A nanobody against a Cytophagales peroxiredoxin

The surface this nanobody covers is built from helices and their neighbouring loops, with leucines and a methionine set among polar and charged side chains. It belongs to a thioredoxin-dependent peroxiredoxin from Cytophagales, possibly just one domain of that protein. Every structure and outcome here is a computed prediction, and none has been checked by experiment.

The target: MQETTITINYRQNLDRLKEQLKTMLPDKTRNDFAAYEQVLKTSYPNPLRLHKGDRAPDFILSDGNGTRVRLKDQLKKGKVVLVFYRGEWCPYCNLQLNLYQKILGDLKILGASLLAVSPQRLDKSLLMQQKHDLRFSVLSDPGNHVARQYTTVFKYSEEAVATLKGLGYDFESFYEDKSKDLPIPSVFVIDTDQTVLWAKTEGGDYKNRVDPMEILGILKR

The starting nanobody: QVQLVETGGGLVQTGGSLRLSCKASGRNVVIDREGWFRQAPGKERDFVAKIWVFSETTTYADSVKGRFTISRDNASNMVYLLMNNLKPEDTAVYYCAADSLFPRKVRGPDDYDYWGQGTQVTVSS

Computed backbone of the complex, before any changes:
């Protein structure tokens, strides 16, 4: 078995995660999330605000250790892979970042760094980083001020929040901003001159994410 | 609630091998993260290995890298620690630990929700 192909393939790992959740979650809970997913998939057909050729807005955000990271400073060192994700409560976000850590060495060889951004509180971003031993920056964007410039920010439904609460998650405890606003997950590759080289999202299909090998493919061009 | 039961400990010669097993039991619990820790007499509990259930990503303490392998059988909710090339300094009580996905209580890298009672591993010269 070729480890790099199978262990980092997003769809194969997603299938494994789905099987585990199926054994644990009541049928009603899974059906409820499926219904919420269907609505979201049809609501945002063009969620990206920036595309290839656009200028990436600069920002300064903090990680959970209080370290400030500026996009322009990272771009002086090479290309940046910029990832917008929802939060630590989201198992699909956990899978995505866990797999992106596995390609971090290859990203560095190609001269690129990785920044992961969510609207979570600093301590929840730190939790994500520590949980998966992530060696890239995991940054907090309270209020989605950066995310709104790159991708669509949508209101997570009251029904979905209630369903999570029934599973033991206090959704609002992850965020200082109580709007329930979340970014549509997306990935940008940004060149040293702040030009977006590539951007991709799965839109409202929040379980699916950009495969790690696709990112490497873009950087090798 | 989750109960964790370790098996497979024992006495082994230096250079030998053991396979520890940990069975998690409990209804309506999604195990998110599992790990092995060890505690020698008079010492603090040390991290050995961990696995994130969904991707099977593994992490090892430097002292065991290349000798120990953590693995999981998702169908049976079993986690294993294969210990090869054992040394006297590996002598300890080995504990399996687990976090559930629900509720979320992680406070630090070695702070797990559930712990087993431990199994003794003794490596003789």
């Amino acid at each position: 078995m070729q480890e790099t192909t199978i262990t980092i393939n997003y769809r194969q790992n997603l299938d494994r995660l789905k099987e585990q959740l199926k054994t644990m979650l009541p049928d009603k809970t899974r059906n409820d999330f499926a219904a919420y997913e269907q609505v979201l998939k049809t609501s945002y057909p063009n969620p990206l605000r920036l595309h290839k050729g656009d200028r990436a807005p600069d920002f300064i955000l903090s990680d959970g250790n209080g370290t400030r990271v500026r996009l322009k400073d990272q771009l002086k060192k090479g290309k940046v892979v910029l990832v917008f994700y929802r939060g630590e409560w989201c198992p699909y976000c956990n899978l995505q970042l866990n797999l992106y850590q596995k390609i971090l060495g290859d990203l560095k060889i190609l001269g690129a760094s990785l920044l992961a951004v969510s609207p979570q509180r600093l301590d929840k971003s730190l939790l994500m980083q520590q949980k998966h031993d992530l060696r890239f920056s995991v940054l907090s964007d309270p209020g989605n001020h950066v995310a709104r410039q790159y991708t669509t920010v949508f209101k997570y439904s009251e029904e979905a929040v209630a369903t999570l609460k029934g599973l033991g998650y206090d959704f609002e405890s992850f965020y200082e901003d109580k709007s329930k606003d979340l970014p549509i997950p997306s990935v940008f590759v940004i060149d040293t001159d702040q030009t977006v080289l590539w951007a991709k999202t799965e839109g409202g299909d929040y379980k699916n994410r950009v495969d790690p090998m696709e990112i490497l493919g873009i950087l090798k061009r | 609630q989750v109960q964790l039961v370790e098996t497979g400990g024992g006495l082994v010669q230096t250079g030998g091998s053991l396979r520890l097993s940990c069975k998690a039991s409990g209804r309506n619990v999604v195990i998110d993260r599992e790990g092995w820790f060890r505690q020698a007499p008079g010492k603090e509990r040390d991290f050995v290995a961990k696995i994130w259930v969904f991707s099977e990503t593994t992490t090892y303490a430097d002292s065991v890298k290349g000798r120990f392998t953590i693995s999981r059988d998702n169908a049976s909710n079993m986690v294993y620690l294969l210990m090869n090339n054992l040394k006297p300094e590996d002598t300890a009580v080995y504990y399996c630990a687990a976090d559930s996905l629900f509720p979320r209580k992680v406070r630090g890298p070695d702070d797990y929700d559930y712990w087993g009672q431990g199994t003794q591993v003794t490596v003789s010269s």

Numbering runs sequentially along each chain and follows no antibody scheme. Edits are always in the binder, and each mutant is made from, and compared with, the best design so far.

1. In the binder's CDR1, N28 grazes target M24 and V30 rests against it. In CDR3, the L101 backbone hydrogen-bonds to target Y169, and F102 lies against L25, L167 and Y169. Does N28I/V30F/L101M/F102W retain less predicted affinity than the starting design? Yes, far less, and no reliable pose emerges. The larger rings at 30 and 102 may crowd the surface, but the edits cannot be judged separately.

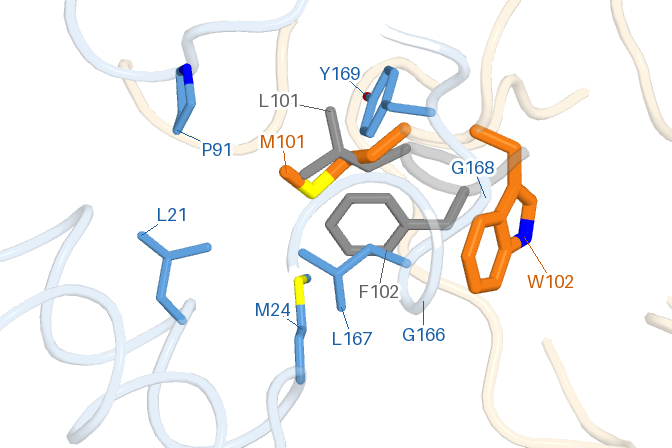
F102W and L101M near target L21, M24, L167 and Y169, with old side chains gray, new ones orange and target residues blue. Each close-up shows one of several predicted models, with close polar atoms joined by dashes; the description keeps to bonds found in a majority of the models.

2. In CDR2, W52 contacts target N94, L95, N98 and H132, F54 covers L17 and Q20, and T57 hydrogen-bonds to N98 and K102. F102 has its nonpolar partners. What does W52R/F54T/T57Y/F102D do to the modelled strength of the complex? It weakens it greatly, leaving the binder's placement uncertain. Trading aromatic rings for charged or polar groups probably suits these leucine-bearing patches poorly.

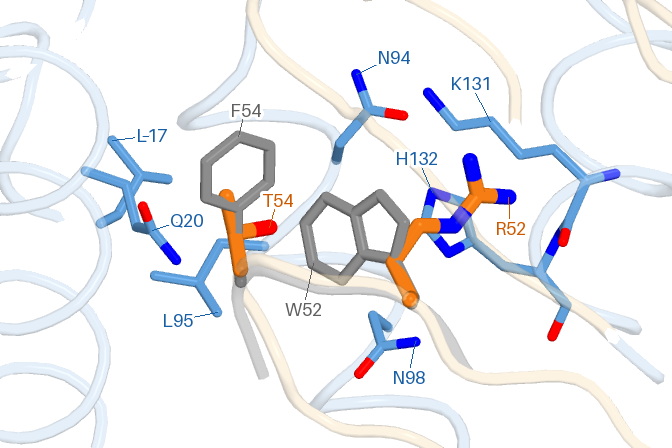
W52R and F54T, laid onto the earlier design's pose, near target L17, Q20, L95 and H132.

3. Binder D32, in CDR1, forms a salt bridge with target K131, and S55, in CDR2, hydrogen-bonds to N98. L101 and F102 both meet target Y169. Would D32A/S55L/L101I/F102L be expected to compromise the binder's hold? Yes, severely, with no dependable pose. Alanine cannot pair with a charge and leucine has no hydroxyl, so lost polar bonds may contribute, as may the missing ring at 102.

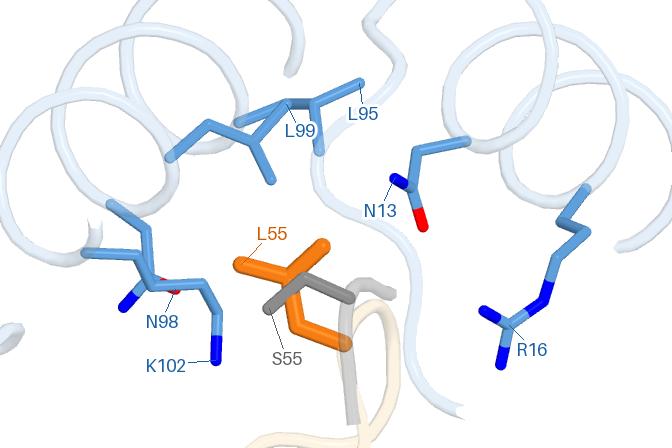
S55L near target L95, N98, L99 and K102.

4. Binder D32 pairs with target K131. In CDR3, V106 touches target L127, while R104 and R107 make no lasting contact. Would D32E/R104K/V106P/R107G help or hurt the predicted interaction? It would help, and this mutant becomes the best design so far. E32 keeps the salt bridge. K104 lies against target G168 and Y169 and forms a backbone-to-backbone hydrogen bond with L167, despite nearing the like-charged K131. P106 and G107 stay clear of the target. Binder F102 gains L21 and E56 gains I6, while T57 packs less against target K102. CDR3 may be settling into a better shape, though no single edit can take the credit.

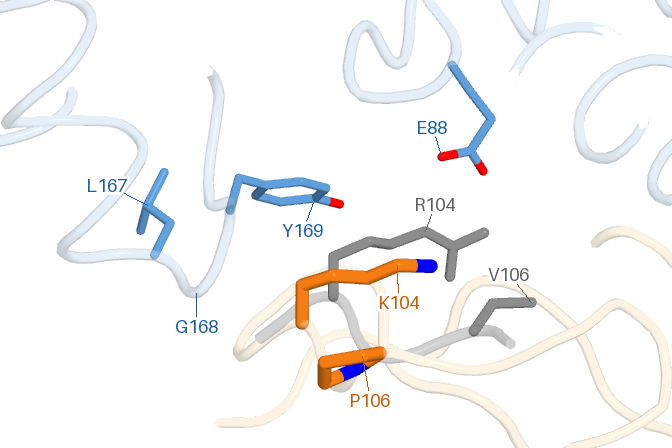
R104K and V106P, with the old binder laid onto the new pose, near target E88, L167, G168 and Y169.

5. In CDR2, K50 forms a salt bridge and T59 a hydrogen bond with target D133. S55 bonds to N98, and E56 pairs with R16 and touches I6. Is K50R/S55G/E56D/T59V likely to be harmful to binding? Yes, it is predicted to be harmful. R50 only skims Q130, K131 and D133, and D56 loses touch with the target. V59 meets D133 without a hydrogen bond. G55 bonds to target K102 through its backbone, but T57 loses its bond to that lysine. The charges are conserved and yet both salt bridges go, which suggests that reach and geometry matter too.

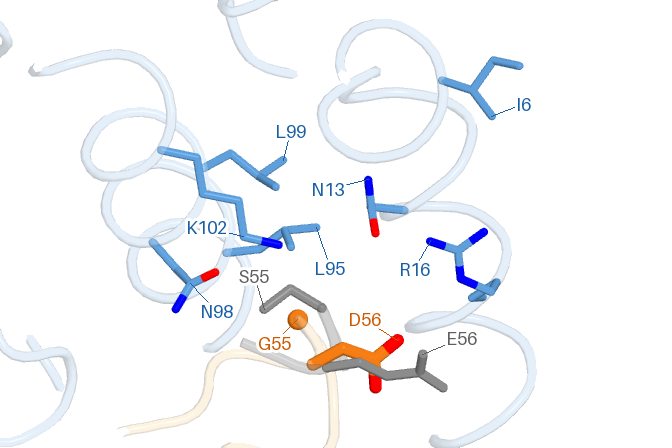
S55G and E56D near target I6, R16, N98 and K102.

6. Binder F54 covers target L17 and Q20 and bonds to R16 through its backbone, while S55 bonds to N98. F102 sits among L21, L25, L167 and Y169, and K104 lies along the same loop as the last two. Does F54Y/S55K/F102Y/K104Q retain less computed affinity than the best design so far? Yes, much less, and its pose is unresolved. The added hydroxyls may be costly to bury, and K55 could be repelled by target R16 or K102.

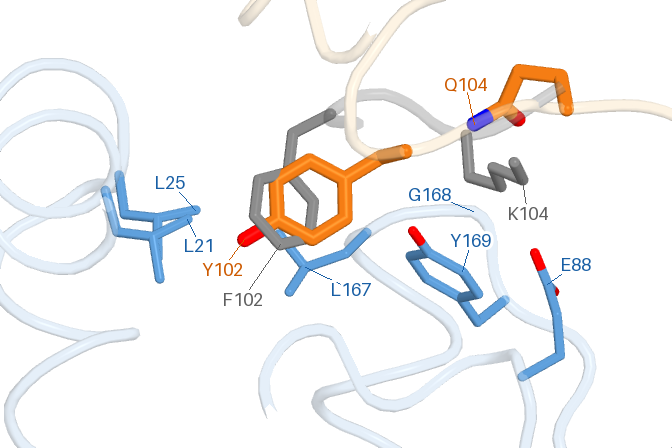
F102Y and K104Q, laid onto the earlier design's pose, near target L21, L25, L167 and Y169.

7. Binder F54 has its ring on target L17 and Q20 and its backbone bonded to R16. What does F54A alone do to the predicted strength of the complex? It weakens it. The backbone bond survives, but the ring's packing is gone. Binder V30 and I31 now reach Q20, W52 exchanges N94 and L95 for K131, and E56 leaves I6. These adjustments apparently fail to replace the ring's nonpolar contact.

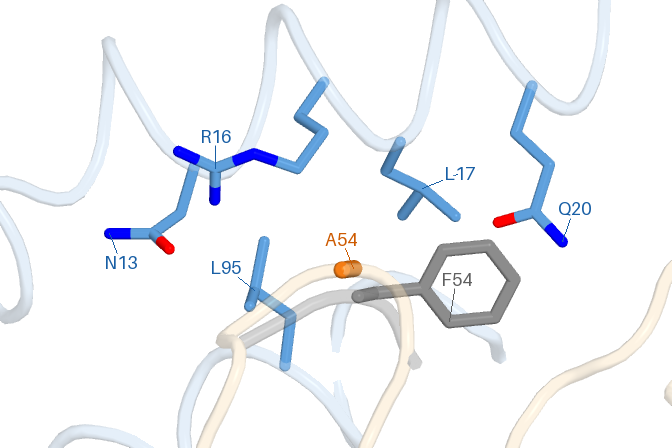
F54A near target R16, L17, Q20 and L95.

8. Binder L101 rests against target P91, with its backbone hydrogen-bonded to Y169. Would L101V compromise the binder's hold? That is unlikely: the hold is predicted to tighten, and this mutant is carried forward as the best design so far. V101 keeps both contacts. Binder V30 gains Q20, R33 and W52 gain K131, W52 leaves N94 and L95, and E56 leaves I6. Several of these shifts also accompany F54A, so the contacts do not really explain the gain. The shorter side chain may simply fit more comfortably.

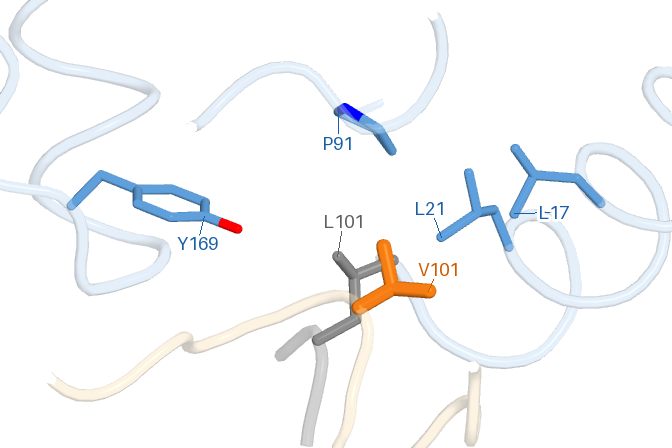
L101V near target L17, L21, P91 and Y169.

9. Binder V30 now contacts target Q20, L21 and M24, and F54 covers R16, L17 and Q20. R33 lies against the like-charged K131, and K104 sits near that lysine while touching Y169. Would V30N/R33K/F54Y/K104L help or hurt the modelled interaction? It would hurt badly, and no trustworthy pose results. Added polarity at 30 and 54 may outweigh any relief from removing the charge at 104.

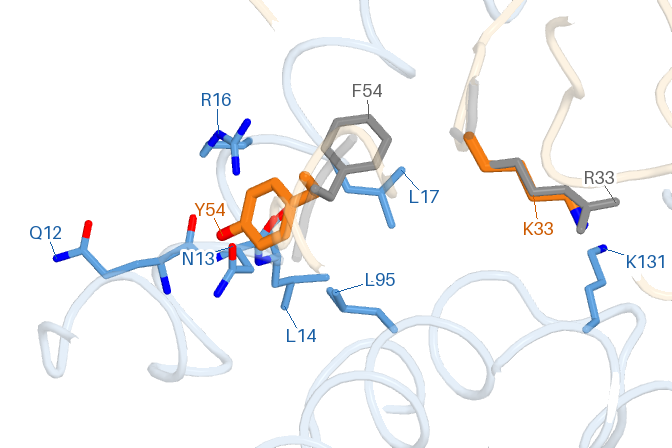
F54Y and R33K, laid onto the earlier design's pose, near target R16, L17, L95 and K131.

10. Binder N28 brushes target M24, F54 covers R16, L17 and Q20, S55 bonds to N98 and K102, and K104 touches Y169. Is N28Y/F54L/S55P/K104M likely to be harmful to binding? Yes, very harmful, by prediction. Y28 settles against M24 and M104 against E88 and Y169, but L54 loses Q20 and the backbone bond to R16. P55 touches N98, L99 and K102 without hydrogen bonds. Binder W52 and T57 also let go of N98, and K50 loses its bond to the K131 backbone, although T57 gains one to K102. The new packing seems a poor exchange for CDR2's polar network.

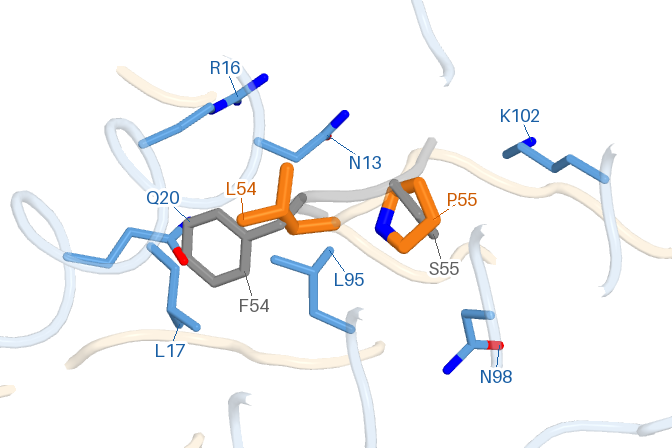
S55P and F54L near target R16, L17, Q20, N98 and K102.

11. Binder F54 sits on the target's R16 to Q20 stretch, and T57 bonds to N98. In CDR3, P103 rests on target G168 and G107 grazes L127. Does F54L/T57D/P103L/G107Y retain less predicted affinity than the best design so far? Yes, far less, with no credible placement. Besides the loss of the ring at 54, replacing both a proline and a glycine could reshape CDR3.

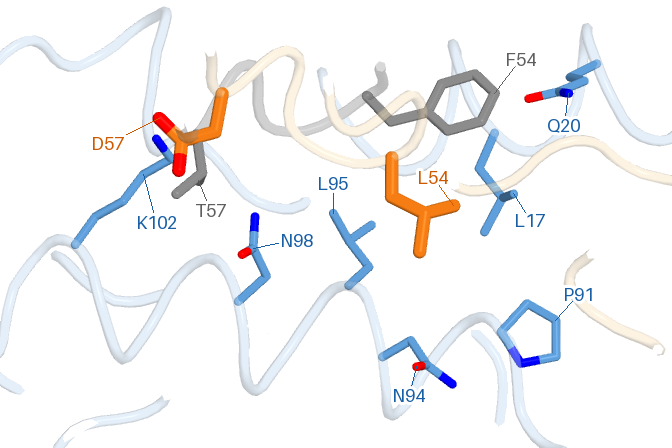
F54L and T57D near target L17, Q20, N98 and K102.

12. Binder N28 and V30 both meet target M24, and V30 also touches Q20 and L21. T57 and T59 hydrogen-bond to N98 and D133 respectively. What does N28M/V30S/T57A/T59H do to the computed strength of the complex? It weakens it sharply, and the pose cannot be trusted. Serine offers less nonpolar surface than valine and both threonine hydroxyls are gone, so several losses may add up.

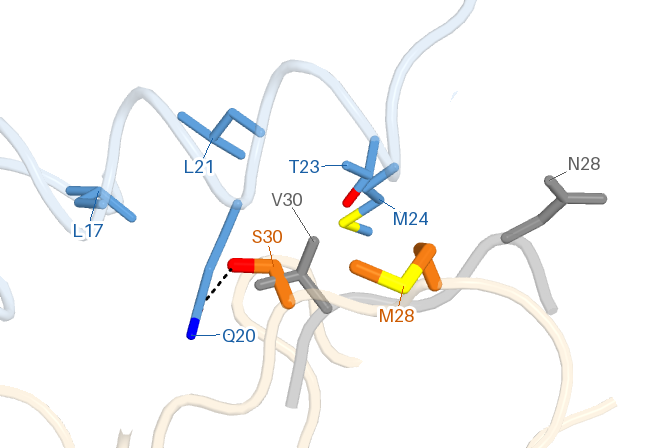
V30S and N28M near target Q20, L21 and M24.

13. The backbones of binder V53 and F54 both bond to target R16. V30 contacts Q20, L21 and M24, and P103 rests on G168. Would V30K/V53L/F54V/P103I be expected to compromise the binder's hold? Yes, greatly, and the pose shifts. K30 bonds to Q20 and keeps M24, but L53 loses contact, V54 only skims N98, K131 and H132, and I103 brushes M24 and L167. Binder W52 moves to L127 and Q130, K50 loses K131 and D133, R33 leaves K131, and E32 nears the like-charged E88. CDR2 appears to have slipped from its seat.

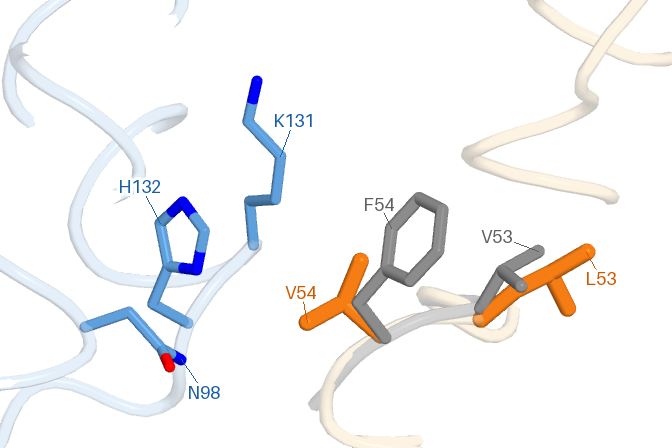
F54V and V53L, with the old binder laid onto the new pose, near target N98, K131 and H132.

14. Binder G108, in CDR3, makes only glancing contact with target L127. Would G108R help or hurt the predicted interaction? It would hurt. The arginine finds no stable partner, so the contacts explain little. Glycine may permit a backbone turn that arginine adopts less easily.

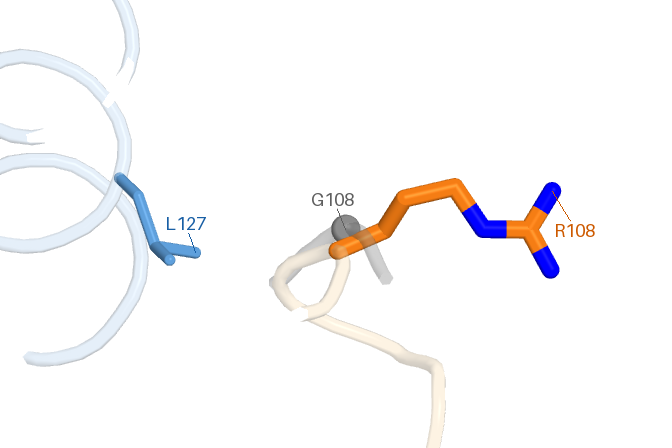
G108R near target L127.

15. Binder V30 and F54 lie along the target's R16 to M24 stretch. F102 nestles among L21, M24, L25, L167 and Y169, and P109, also in CDR3, contacts L127, Q130 and K131. Is V30I/F54M/F102V/P109A likely to be harmful to binding? Yes, the predicted harm is large, and no convincing pose is found. Every replacement is nonpolar, which suggests that shape matters as well as hydrophobicity.

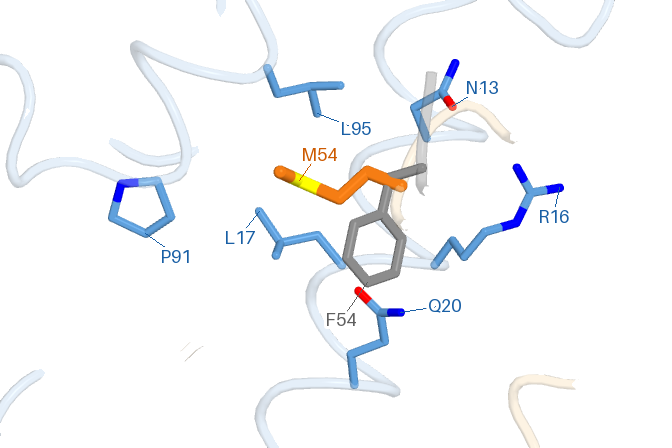
F54M near target R16, L17, Q20 and L95.

16. Binder D110, in CDR3, has no persistent contact with the target. Does D110N retain less predicted affinity than the best design so far? No, it retains about the same, and the edit is not kept. N110 makes no lasting contact either, so this charge probably matters little to the interface.

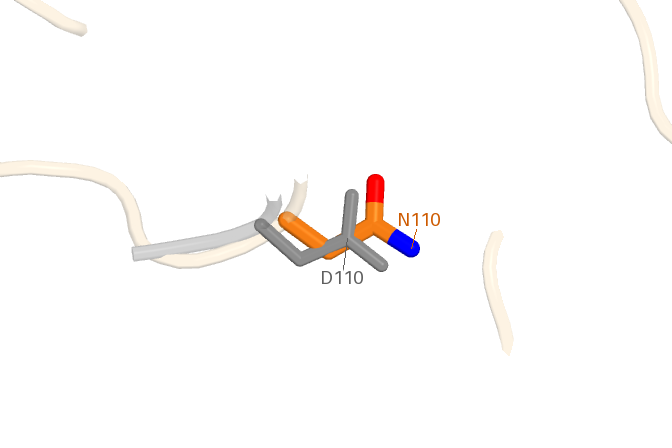
D110N, with no target residue close enough to be drawn.

The best design overall combines D32E/R104K/V106P/R107G with L101V. It is predicted to bind far better than the starting nanobody, although its modelled interface carries only moderate confidence.

Its sequence: QVQLVETGGGLVQTGGSLRLSCKASGRNVVIEREGWFRQAPGKERDFVAKIWVFSETTTYADSVKGRFTISRDNASNMVYLLMNNLKPEDTAVYYCAADSVFPKKPGGPDDYDYWGQGTQVTVSS

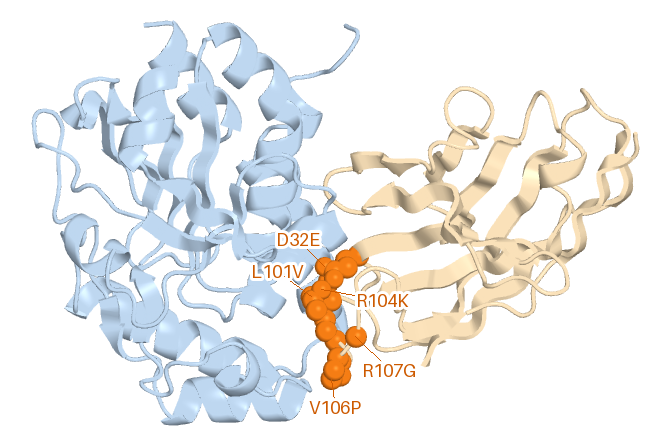
The whole final complex, with the target pale blue, the binder pale orange and side chains that differ from the start as orange spheres.

What, then, does this target want from a binder? The predictions favor nonpolar side chains of particular shapes: phenylalanine at 54 over target L17 and Q20, and a compact valine at 101 beside P91. Single edits support both. Evidence from combined edits also favors keeping binder F102 among target L21, M24, L25, L167 and Y169, V30 on L21 and M24, and W52 against N98, K131 and H132.

Around these, the predictions favor complementary charges that can reach their partners: binder E32 and D99 for target K131, K50 for D133, and E56 for R16. Small hydroxyl side chains at binder 55, 57 and 59 supply hydrogen bonds to target N98 and D133. In CDR3, the favored design keeps P103, G108 and P109 and carries K104, P106 and G107 as a set, while position 110 tolerates losing its charge.

The changes to avoid, on these predictions, are stripping the ring from 54, placing arginine at 108, and combinations that replace F102 or break up CDR2's hydrogen bonds and salt bridges.